A single lysine stands in the middle of this binding site, and much of the starting binder gathers around it. The target is a cold shock-like protein from bacteria, one of a family known for gripping single-stranded nucleic acids with aromatic residues exposed on a small β-barrel. The binder is a nanobody. Structures and binding outcomes alike are computed here, not measured.

Target sequence: MLDVLTKQTKSNHMMTGTIKTLTDKGYGFIAREGEAKDLFFHSKELVDVTFEELKIGDVVSFELVQSEKGPAATQVSRA

Starting nanobody sequence: QVKLQQSGGGLVQPGGSLRLSCAASESFLSFVYLGWYRQAPGNQRELVATIFLGGYIDYADSVKGRFTISRDNAKNTVYLQMNNLEPGDTAVYYCNLEELSRSGGIIDYWGQGTQVTVSS

In silico complex, binder last:
């Protein structure tokens, strides 16, 4: 039981989505299945991939965090 | 349409300070990018300072340590505090705000420009 709760806690932070928007100013948005609003990410949150390597349609893995300005993605990497 | 009203420029001696303001006619809470650019005569417009959604802040190398970008969400205003001004800072300064459209495109809004002149 404790192991299941621990795994649920960790898995609630890792999500998958698809790159929908990339800007020339170093930020973009991730589309998530079943979510109406796309999720913001900054290029500084990228792990093992550069912003220039990303393409619209790429599948990414990330942690969802809540900021004062709404939800954002961190630890963003190619899935 | 969002309108951006700039203020706070002027003539200042080297070493002086100015604070630029850029007030939006609508709420800042939907914007994902807030920035200041400048353009001197004969030059391309260049980035000075930015605030991103999530609170990331970047500065051009030429202004680090002298300029500070900030925002006041209650007043829908972004600021650029400019200290220790140099003649090379003379330019027209523009604020830029961006929001994500429902279709996934980026909408840019630009202020009218504010002249800053640093006399030697």
């Amino acid at each position: 039981m404790l192991d299941v709760l621990t795994k649920q806690t960790k898995s609630n932070h890792m999500m998958t989505g698809t790159i929908k928007t990339l800007t020339d100013k170093g930020y973009g948005f991730i589309a998530r299945e079943g979510e109406a609003k796309d999720l913001f990410f900054h290029s500084k949150e990228l792990v093992d991939v550069t912003f220039e390597e990303l393409k619209i349609g790429d599948v990414v893995s990330f942690e969802l965090v809540q900021s004062e300005k709404g939800p954002a993605a961190t630890q963003v990497s190619r899935a | 349409q969002v309108k951006l009203q700039q203020s706070g420029g002027g003539l200042v001696q080297p070493g002086g300070s100015l604070r630029l303001s850029c007030a939006a006619s609508e709420s800042f809470l939907s914007f994902v990018y807030l920035g200041w650019y400048r353009q001197a005569p004969g030059n391309q417009r260049e980035l000075v300072a930015t605030i991103f959604l999530g609170g990331y802040i970047d500065y051009a190398d030429s202004v680090k340590g002298r300029f500070t970008i900030s925002r006041d969400n209650a007043k829908n205003t972004v600021y650029l505090q400019m200290n220790n001004l140099e003649p090379g800072d003379t330019a027209v300064y523009y604020c830029n705000l961006e929001e994500l459209s429902r279709s996934g495109g980026i909408i840019d809004y630009w202020g009218q420009g504010t002249q800053v002149t640093v006399s030697s």

Numbering runs straight along each chain, so the nanobody's positions do not follow an antibody numbering scheme. The lysine is the target's K25. In the starting model, the binder's E98 and D108 form salt bridges with it, Y37 and N96 hydrogen-bond to it, and Y33 lies against it. Beside it is a greasy, aromatic stretch of target: V32, Y33, F52 and I106 of the binder rest on Y27, V32 and L100 on F29, and L53 on F40. Toward one edge, the binder's Y56 meets the target's H42 and E45, and D58 pairs with K44. This design is the first incumbent, the one each mutant must beat.

The first mutant carries S103R, in CDR3. Once this substitution is made, the interaction with the target is predicted to be preserved as in the incumbent. Neither the serine nor the arginine has a steady contact with the target, so the longer, positively charged side chain probably has little to act on. The incumbent stays.

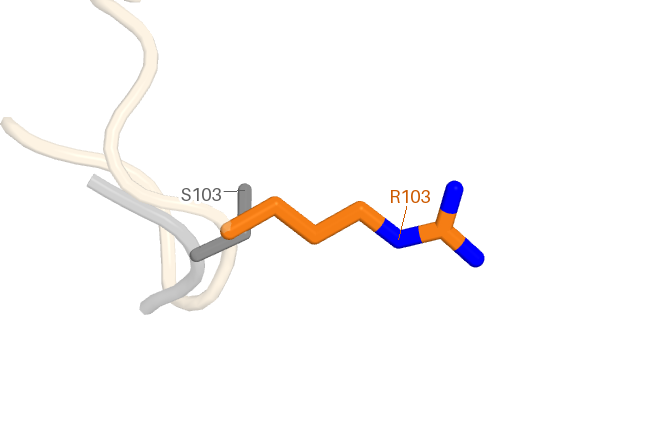
Close-up of S103R, with the old side chain gray and the new one orange; target residues are blue in these views, but none is close enough to be drawn here. Dashes in these pictures mark polar contacts in a single prediction; the discussion ignores those that don't recur across predictions.

Next comes Y33L + E98D + L100E + I107L, one substitution in CDR1 and three in CDR3. Within the binder, the combined change is not predicted to alter affinity for the target. L33 still rests on K25 and Y27, D98 keeps the salt bridge to K25 and the hydrogen bond to Y27, and residue 107 touches nothing before or after. E100 stays against F29 but brings its negative charge near the target's D38, while the binder's D58 gains a hydrogen bond to H42. Gains and costs may cancel, but the group cannot be untangled. None of the four is kept.

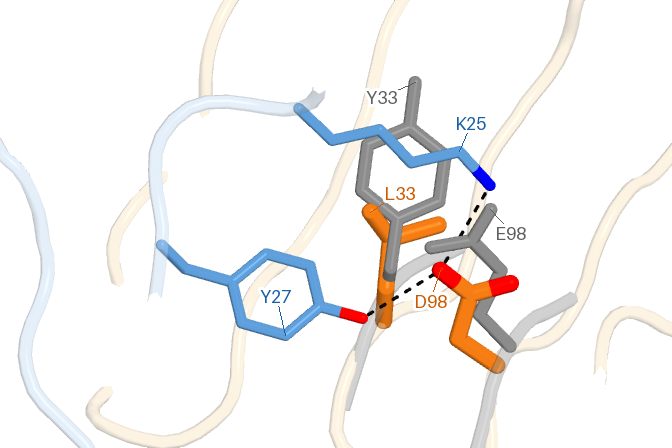
Close-up of Y33L and E98D beside the target's K25 and Y27.

Y33D changes the same CDR1 tyrosine alone. Next to the incumbent, this mutant is predicted to bind the target worse. Y33 lies across K25 and Y27, whereas the model gives D33 no dependable placement. Aspartate is small and charged, so it probably cannot replace the tyrosine's broad packing surface, even with a lysine nearby. The tyrosine remains.

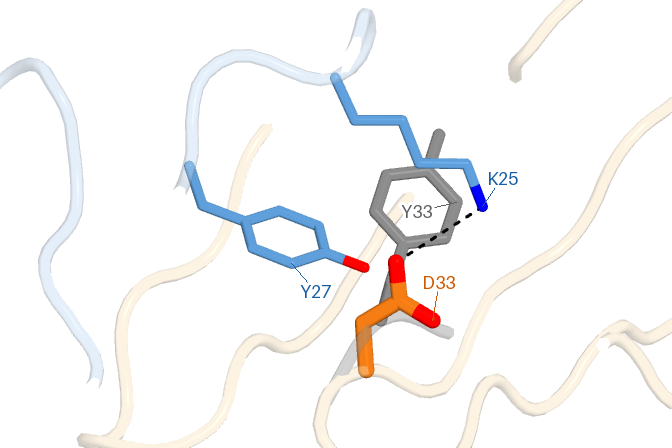
Close-up of Y33D beside the target's K25 and Y27.

R102D reverses a charge in CDR3. Once it is made, the interaction with the target is predicted to be preserved as in the incumbent. Neither side chain has a steady contact here, which fits the flat result, although I106 loses its packing on Y27. The incumbent keeps R102.

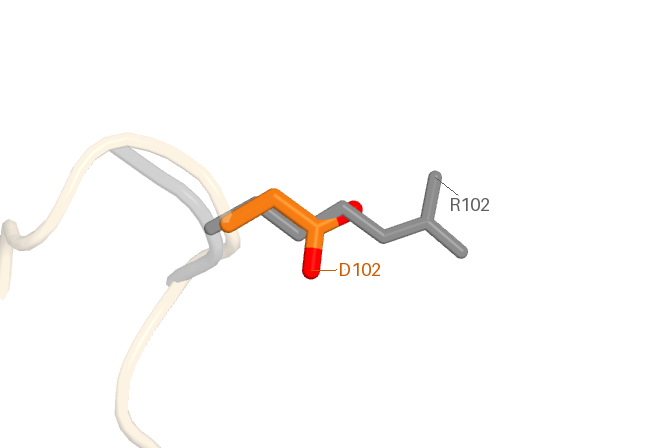
Close-up of R102D, where no target residue is close enough to be drawn.

F52W swaps one CDR2 aromatic for a larger one. Within the binder, this change is predicted to decrease affinity for the target. F52 packs on Y27 and H42; W52 cannot be placed with confidence. Aromatic character is kept, so the extra bulk may be what the site resists. F52 stays.

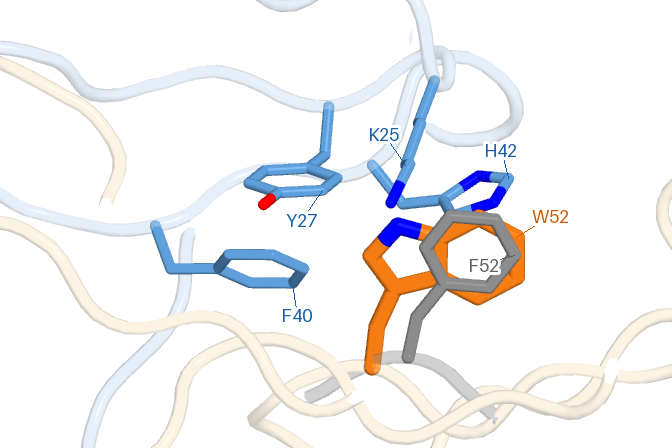
Close-up of F52W beside the target's K25, Y27, F40 and H42.

Y33R + L53S + I57M + G104A spreads across CDR1, CDR2 and CDR3. Next to the incumbent, this mutant is predicted to bind the target worse. It puts at stake Y33's packing on K25 and Y27, L53's packing on F40 and K69, and the hydrogen bond from G104's backbone to T21; I57 has only a slight contact with K44. No reliable arrangement emerges for the replacements. R33 would bring positive charge toward K25, a plausible burden, but the four effects cannot be separated. All are dropped.

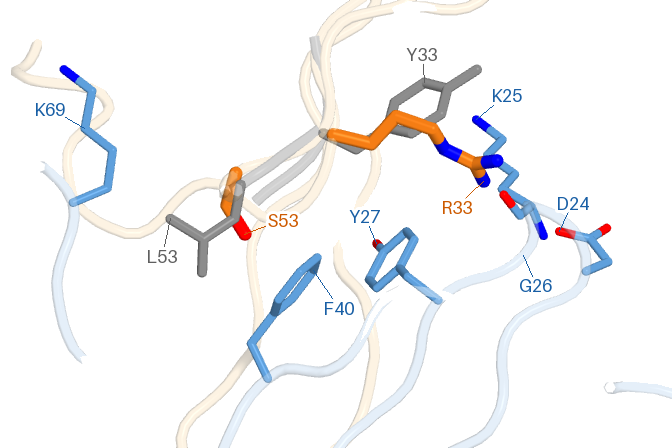
Close-up of Y33R and L53S laid onto the earlier design's pose, near the target's K25, Y27, F40 and K69.

L29A + F52Y + Y56G + D58N trims or alters one CDR1 and three CDR2 side chains. Once these substitutions are made, the interaction with the target is predicted to be undermined. L29 has no steady contact to lose, but F52 packs on Y27 and H42, Y56 packs on H42 and E45 and hydrogen-bonds to E45, and D58 forms a salt bridge with K44. The new side chains have no trustworthy pose. Glycine removes the whole Y56 side chain and asparagine removes D58's charge, so either could contribute. The incumbent is unchanged.

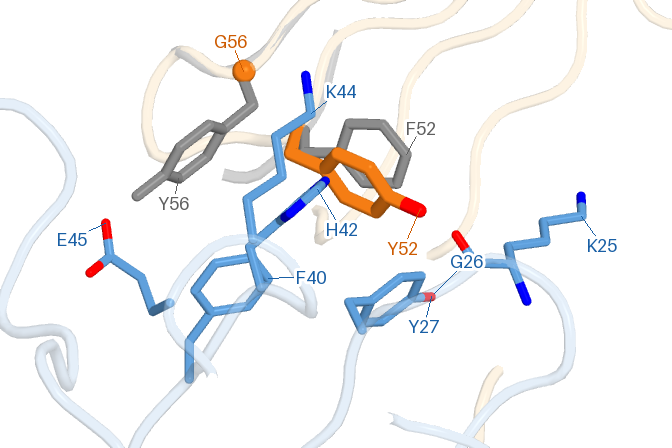
Close-up of F52Y and Y56G laid onto the earlier design's pose, near the target's Y27, H42 and E45.

Y33D + F52Y + L53G + N96I combines substitutions in all three loops. Within the binder, this change is predicted to decrease affinity for the target. The incumbent's side chains here pack on K25 and Y27 (Y33), Y27 and H42 (F52), and F40 and K69 (L53), while N96 hydrogen-bonds to K25. The mutant's own contacts are too uncertain to read. Y33D also fares worse alone, which makes it a likely contributor, though not a proven sole cause. Nothing is carried forward.

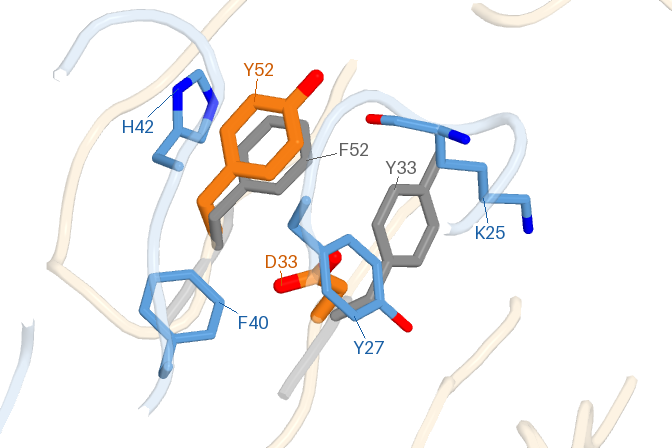
Close-up of Y33D and F52Y laid onto the earlier design's pose, near the target's K25, Y27, F40 and H42.

E98D, seen earlier in company, now stands alone in CDR3. Next to the incumbent, this mutant is predicted to bind the target better. Aspartate keeps the negative charge on a shorter side chain, and it retains the packing and salt bridge with K25 and the hydrogen bond to Y27. Since the listed contacts are the same, they do not explain the gain. D98 joins the design, which becomes the new incumbent.

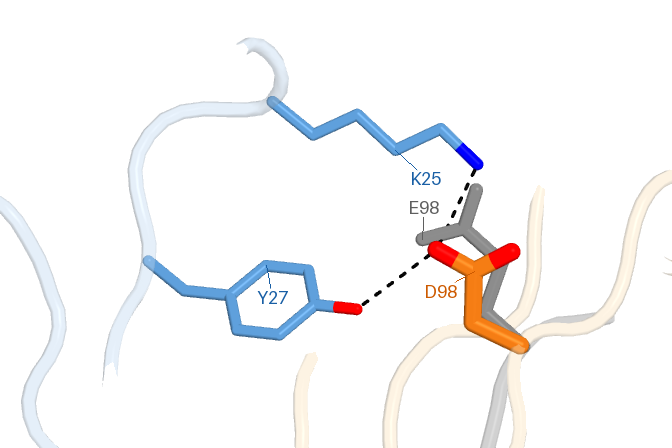
Close-up of E98D beside the target's K25 and Y27.

D98M replaces that acid with a longer, uncharged side chain. Once it is made, the interaction with the target is predicted to be greatly undermined. D98 holds K25 by charge and Y27 by a hydrogen bond; methionine can do neither with its side chain, and its pose is unresolved. Losing the charge opposite a lysine is the likeliest reason. D98 stays.

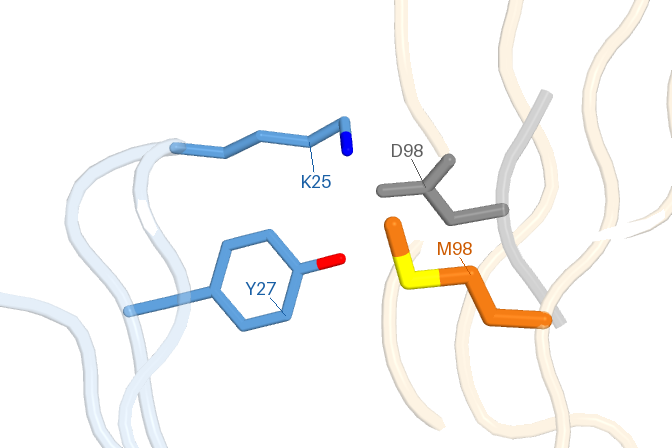
Close-up of D98M beside the target's K25 and Y27.

D98N tests the same position with a side chain of nearly the same size. Within the binder, this change is predicted to decrease affinity for the target. Asparagine is polar and can still hydrogen-bond, but it lacks the charge that pairs D98 with K25, and its placement is unsettled. This again points to charge, not just shape. The aspartate is retained.

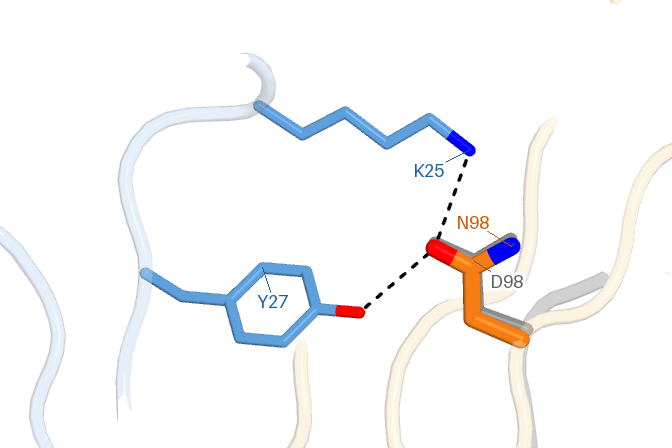
Close-up of D98N beside the target's K25 and Y27.

V32M lengthens a hydrophobic side chain in CDR1. Next to the incumbent, this mutant is predicted to bind the target worse. V32 sits against Y27 and F29, whereas M32 has no clear position. Greasy character is preserved, so the longer, more flexible chain may simply suit this spot less well. V32 remains.

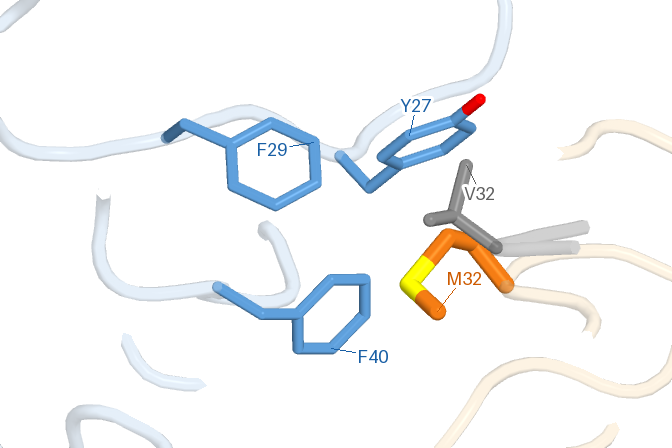
Close-up of V32M beside the target's Y27, F29 and F40.

Y56P alters the CDR2 tyrosine at the edge of the site. Once it is made, the interaction with the target is predicted to be undermined. In this incumbent, Y56 packs on F40, H42 and E45 and also hydrogen-bonds to E45. Proline offers neither an aromatic ring nor a side-chain hydrogen bond, a reasonable explanation even though its own pose is unclear. Y56 is kept.

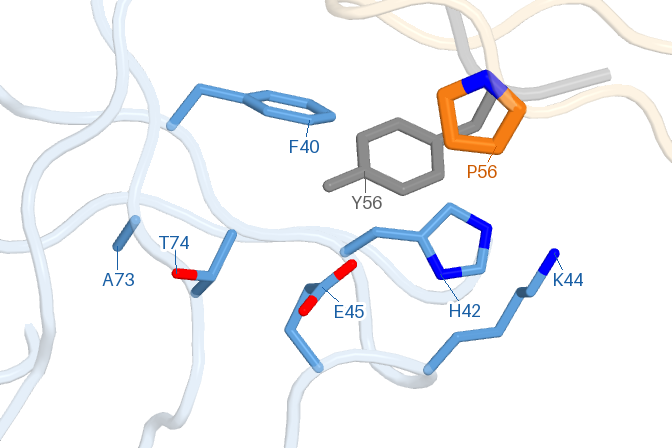
Close-up of Y56P beside the target's F40, H42 and E45.

Y33M returns to the CDR1 tyrosine, this time with a flexible hydrophobic replacement. Within the binder, this change is predicted to decrease affinity for the target. Y33's hold on K25 and Y27 gives way to an uncertain placement. Methionine lacks the aromatic ring, which may matter, but leucine held level here as part of a group, and the contacts do not settle the difference. The incumbent keeps Y33.

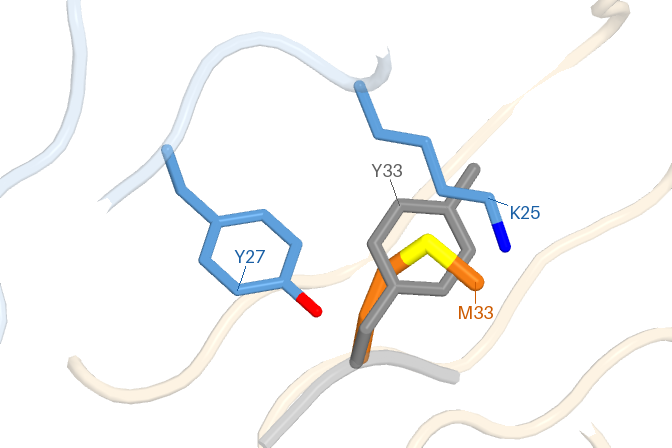
Close-up of Y33M beside the target's K25 and Y27.

L100Y introduces an aromatic side chain in CDR3. Next to the incumbent, this mutant is predicted to bind the target better. L100 packs only on F29; Y100 keeps that contact, adds packing on T21 and D38, and hydrogen-bonds to both. The backbone of R102 also gains a hydrogen bond to K20. Tyrosine probably suits this mixed patch because it joins a ring to a polar hydroxyl. Y100 is carried forward beside D98.

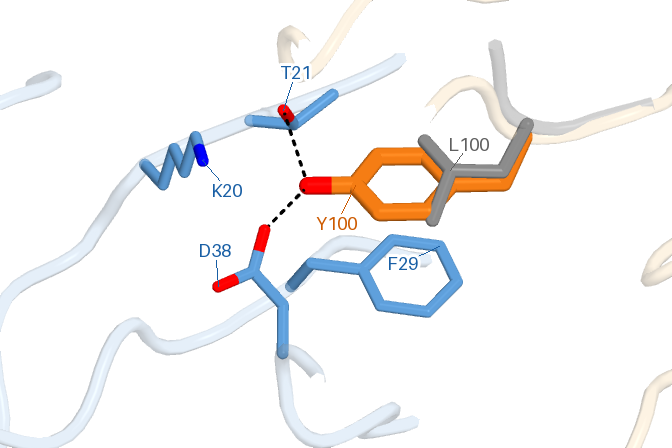
Close-up of L100Y beside the target's K20, T21, F29 and D38.

L34E + R102D + S103R + I106V makes one substitution in CDR1 and three in CDR3. Once they are made, the interaction with the target is predicted to be strengthened. L34 touches nothing steadily, while E34 forms a salt bridge with K69. D102 keeps the backbone hydrogen bond to K20, packs on K37 and D38, and uses its side chain to hydrogen-bond to D38's backbone, despite sitting near that residue's like charge. R103 makes no steady contact, and V106 only grazes T21, T23 and Y27, where I106 packed firmly. Elsewhere, the backbones of F28 and F31 gain hydrogen bonds to K69, R71 gains a salt bridge with E68, and G104 loses its hydrogen bond to T21. The new polar contacts plausibly outweigh the losses, but no single substitution can claim the gain. All four enter the incumbent.

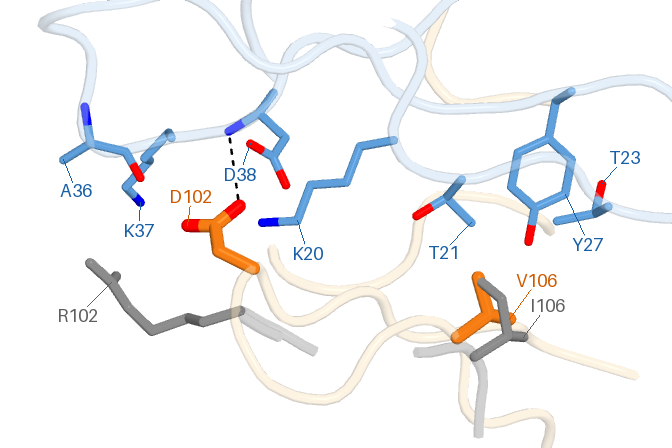
Close-up of R102D and I106V beside the target's K20, T21, Y27, K37 and D38.

L53F enlarges a hydrophobic side chain in CDR2. Within the binder, this change is not predicted to alter affinity for the target. Both residues pack on F40 and K69 and hydrogen-bond to S67 through their backbone. F53 adds contact with G70, and L29 now reaches K69, yet this extra surface brings no predicted benefit. L53 stays.

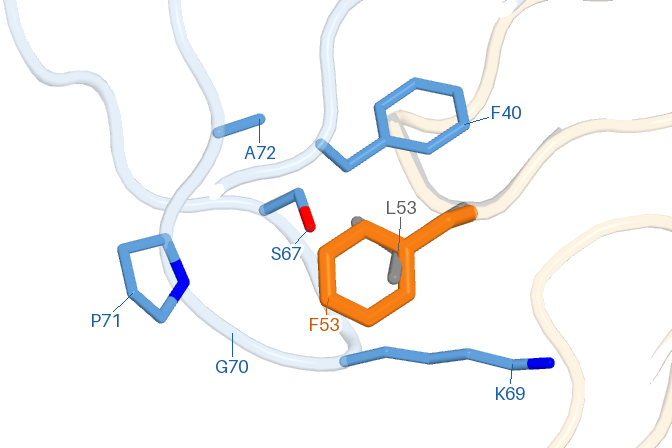
Close-up of L53F beside the target's F40, S67, K69 and G70.

V32M + G54K + Y56I + D58I changes one CDR1 and three CDR2 positions. Next to the incumbent, this mutant is predicted to bind the target far worse. M32 packs on F29 and F40 but no longer on Y27. K54 gains a salt bridge with E45 and packs on V65, whereas I56 keeps H42 but loses contact with E45, including the hydrogen bond. Residue 58 makes only faint contacts before and after. The new salt bridge evidently does not offset the rest, though the blame cannot be divided. The incumbent stands.

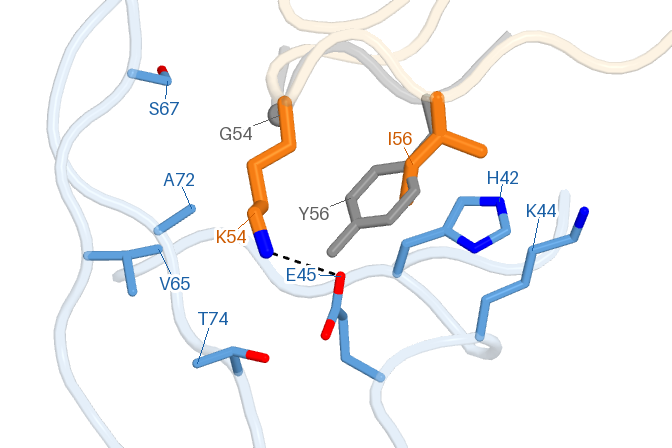
Close-up of G54K and Y56I beside the target's H42, E45 and V65.

The best design overall is therefore the starting nanobody with L34E, E98D, L100Y, R102D, S103R and I106V, and it is predicted to bind far better than the start.

Final nanobody sequence: QVKLQQSGGGLVQPGGSLRLSCAASESFLSFVYEGWYRQAPGNQRELVATIFLGGYIDYADSVKGRFTISRDNAKNTVYLQMNNLEPGDTAVYYCNLDEYSDRGGVIDYWGQGTQVTVSS

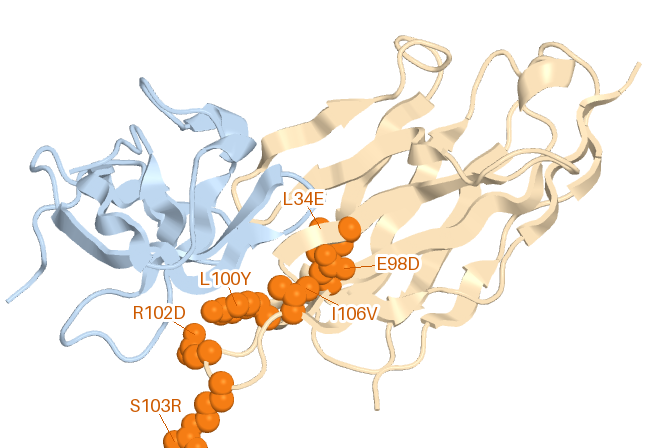
The whole final complex, with the target pale blue, the binder pale orange, and the side chains that differ from the start shown as orange spheres.

What this target wants, as far as the predictions go, is an acid facing K25 and well-fitted side chains over the aromatic surface beside it. At position 98 they favor aspartate over glutamate, and either acid over the uncharged asparagine or methionine. Position 100 favors tyrosine, which covers F29 while also reaching T21 and D38.

Positions 32, 33, 52 and 56 carry much of the remaining contact. Compact valine is preferred to methionine at 32. Tyrosine is the safest choice at 33, where aspartate and methionine do worse alone, though leucine is tolerated within a group. Phenylalanine is favored at 52: tryptophan does worse alone, and tyrosine appears only in weaker combinations. Tyrosine at 56 serves both H42 and E45, and proline is a poor substitute. At 53, leucine and phenylalanine are predicted to be equivalent, while serine and glycine appear only in groups that lose.

Around the rim, acids at 34 and 102 look promising near K69 and K37, but they arrive together with other changes, and D102 alone does nothing in the starting design. Arginine at 103 appears neutral. The predictions advise against removing the charge opposite K25, shrinking or stretching side chains that already fit the aromatic surface, and expecting one new salt bridge to pay for several disrupted contacts.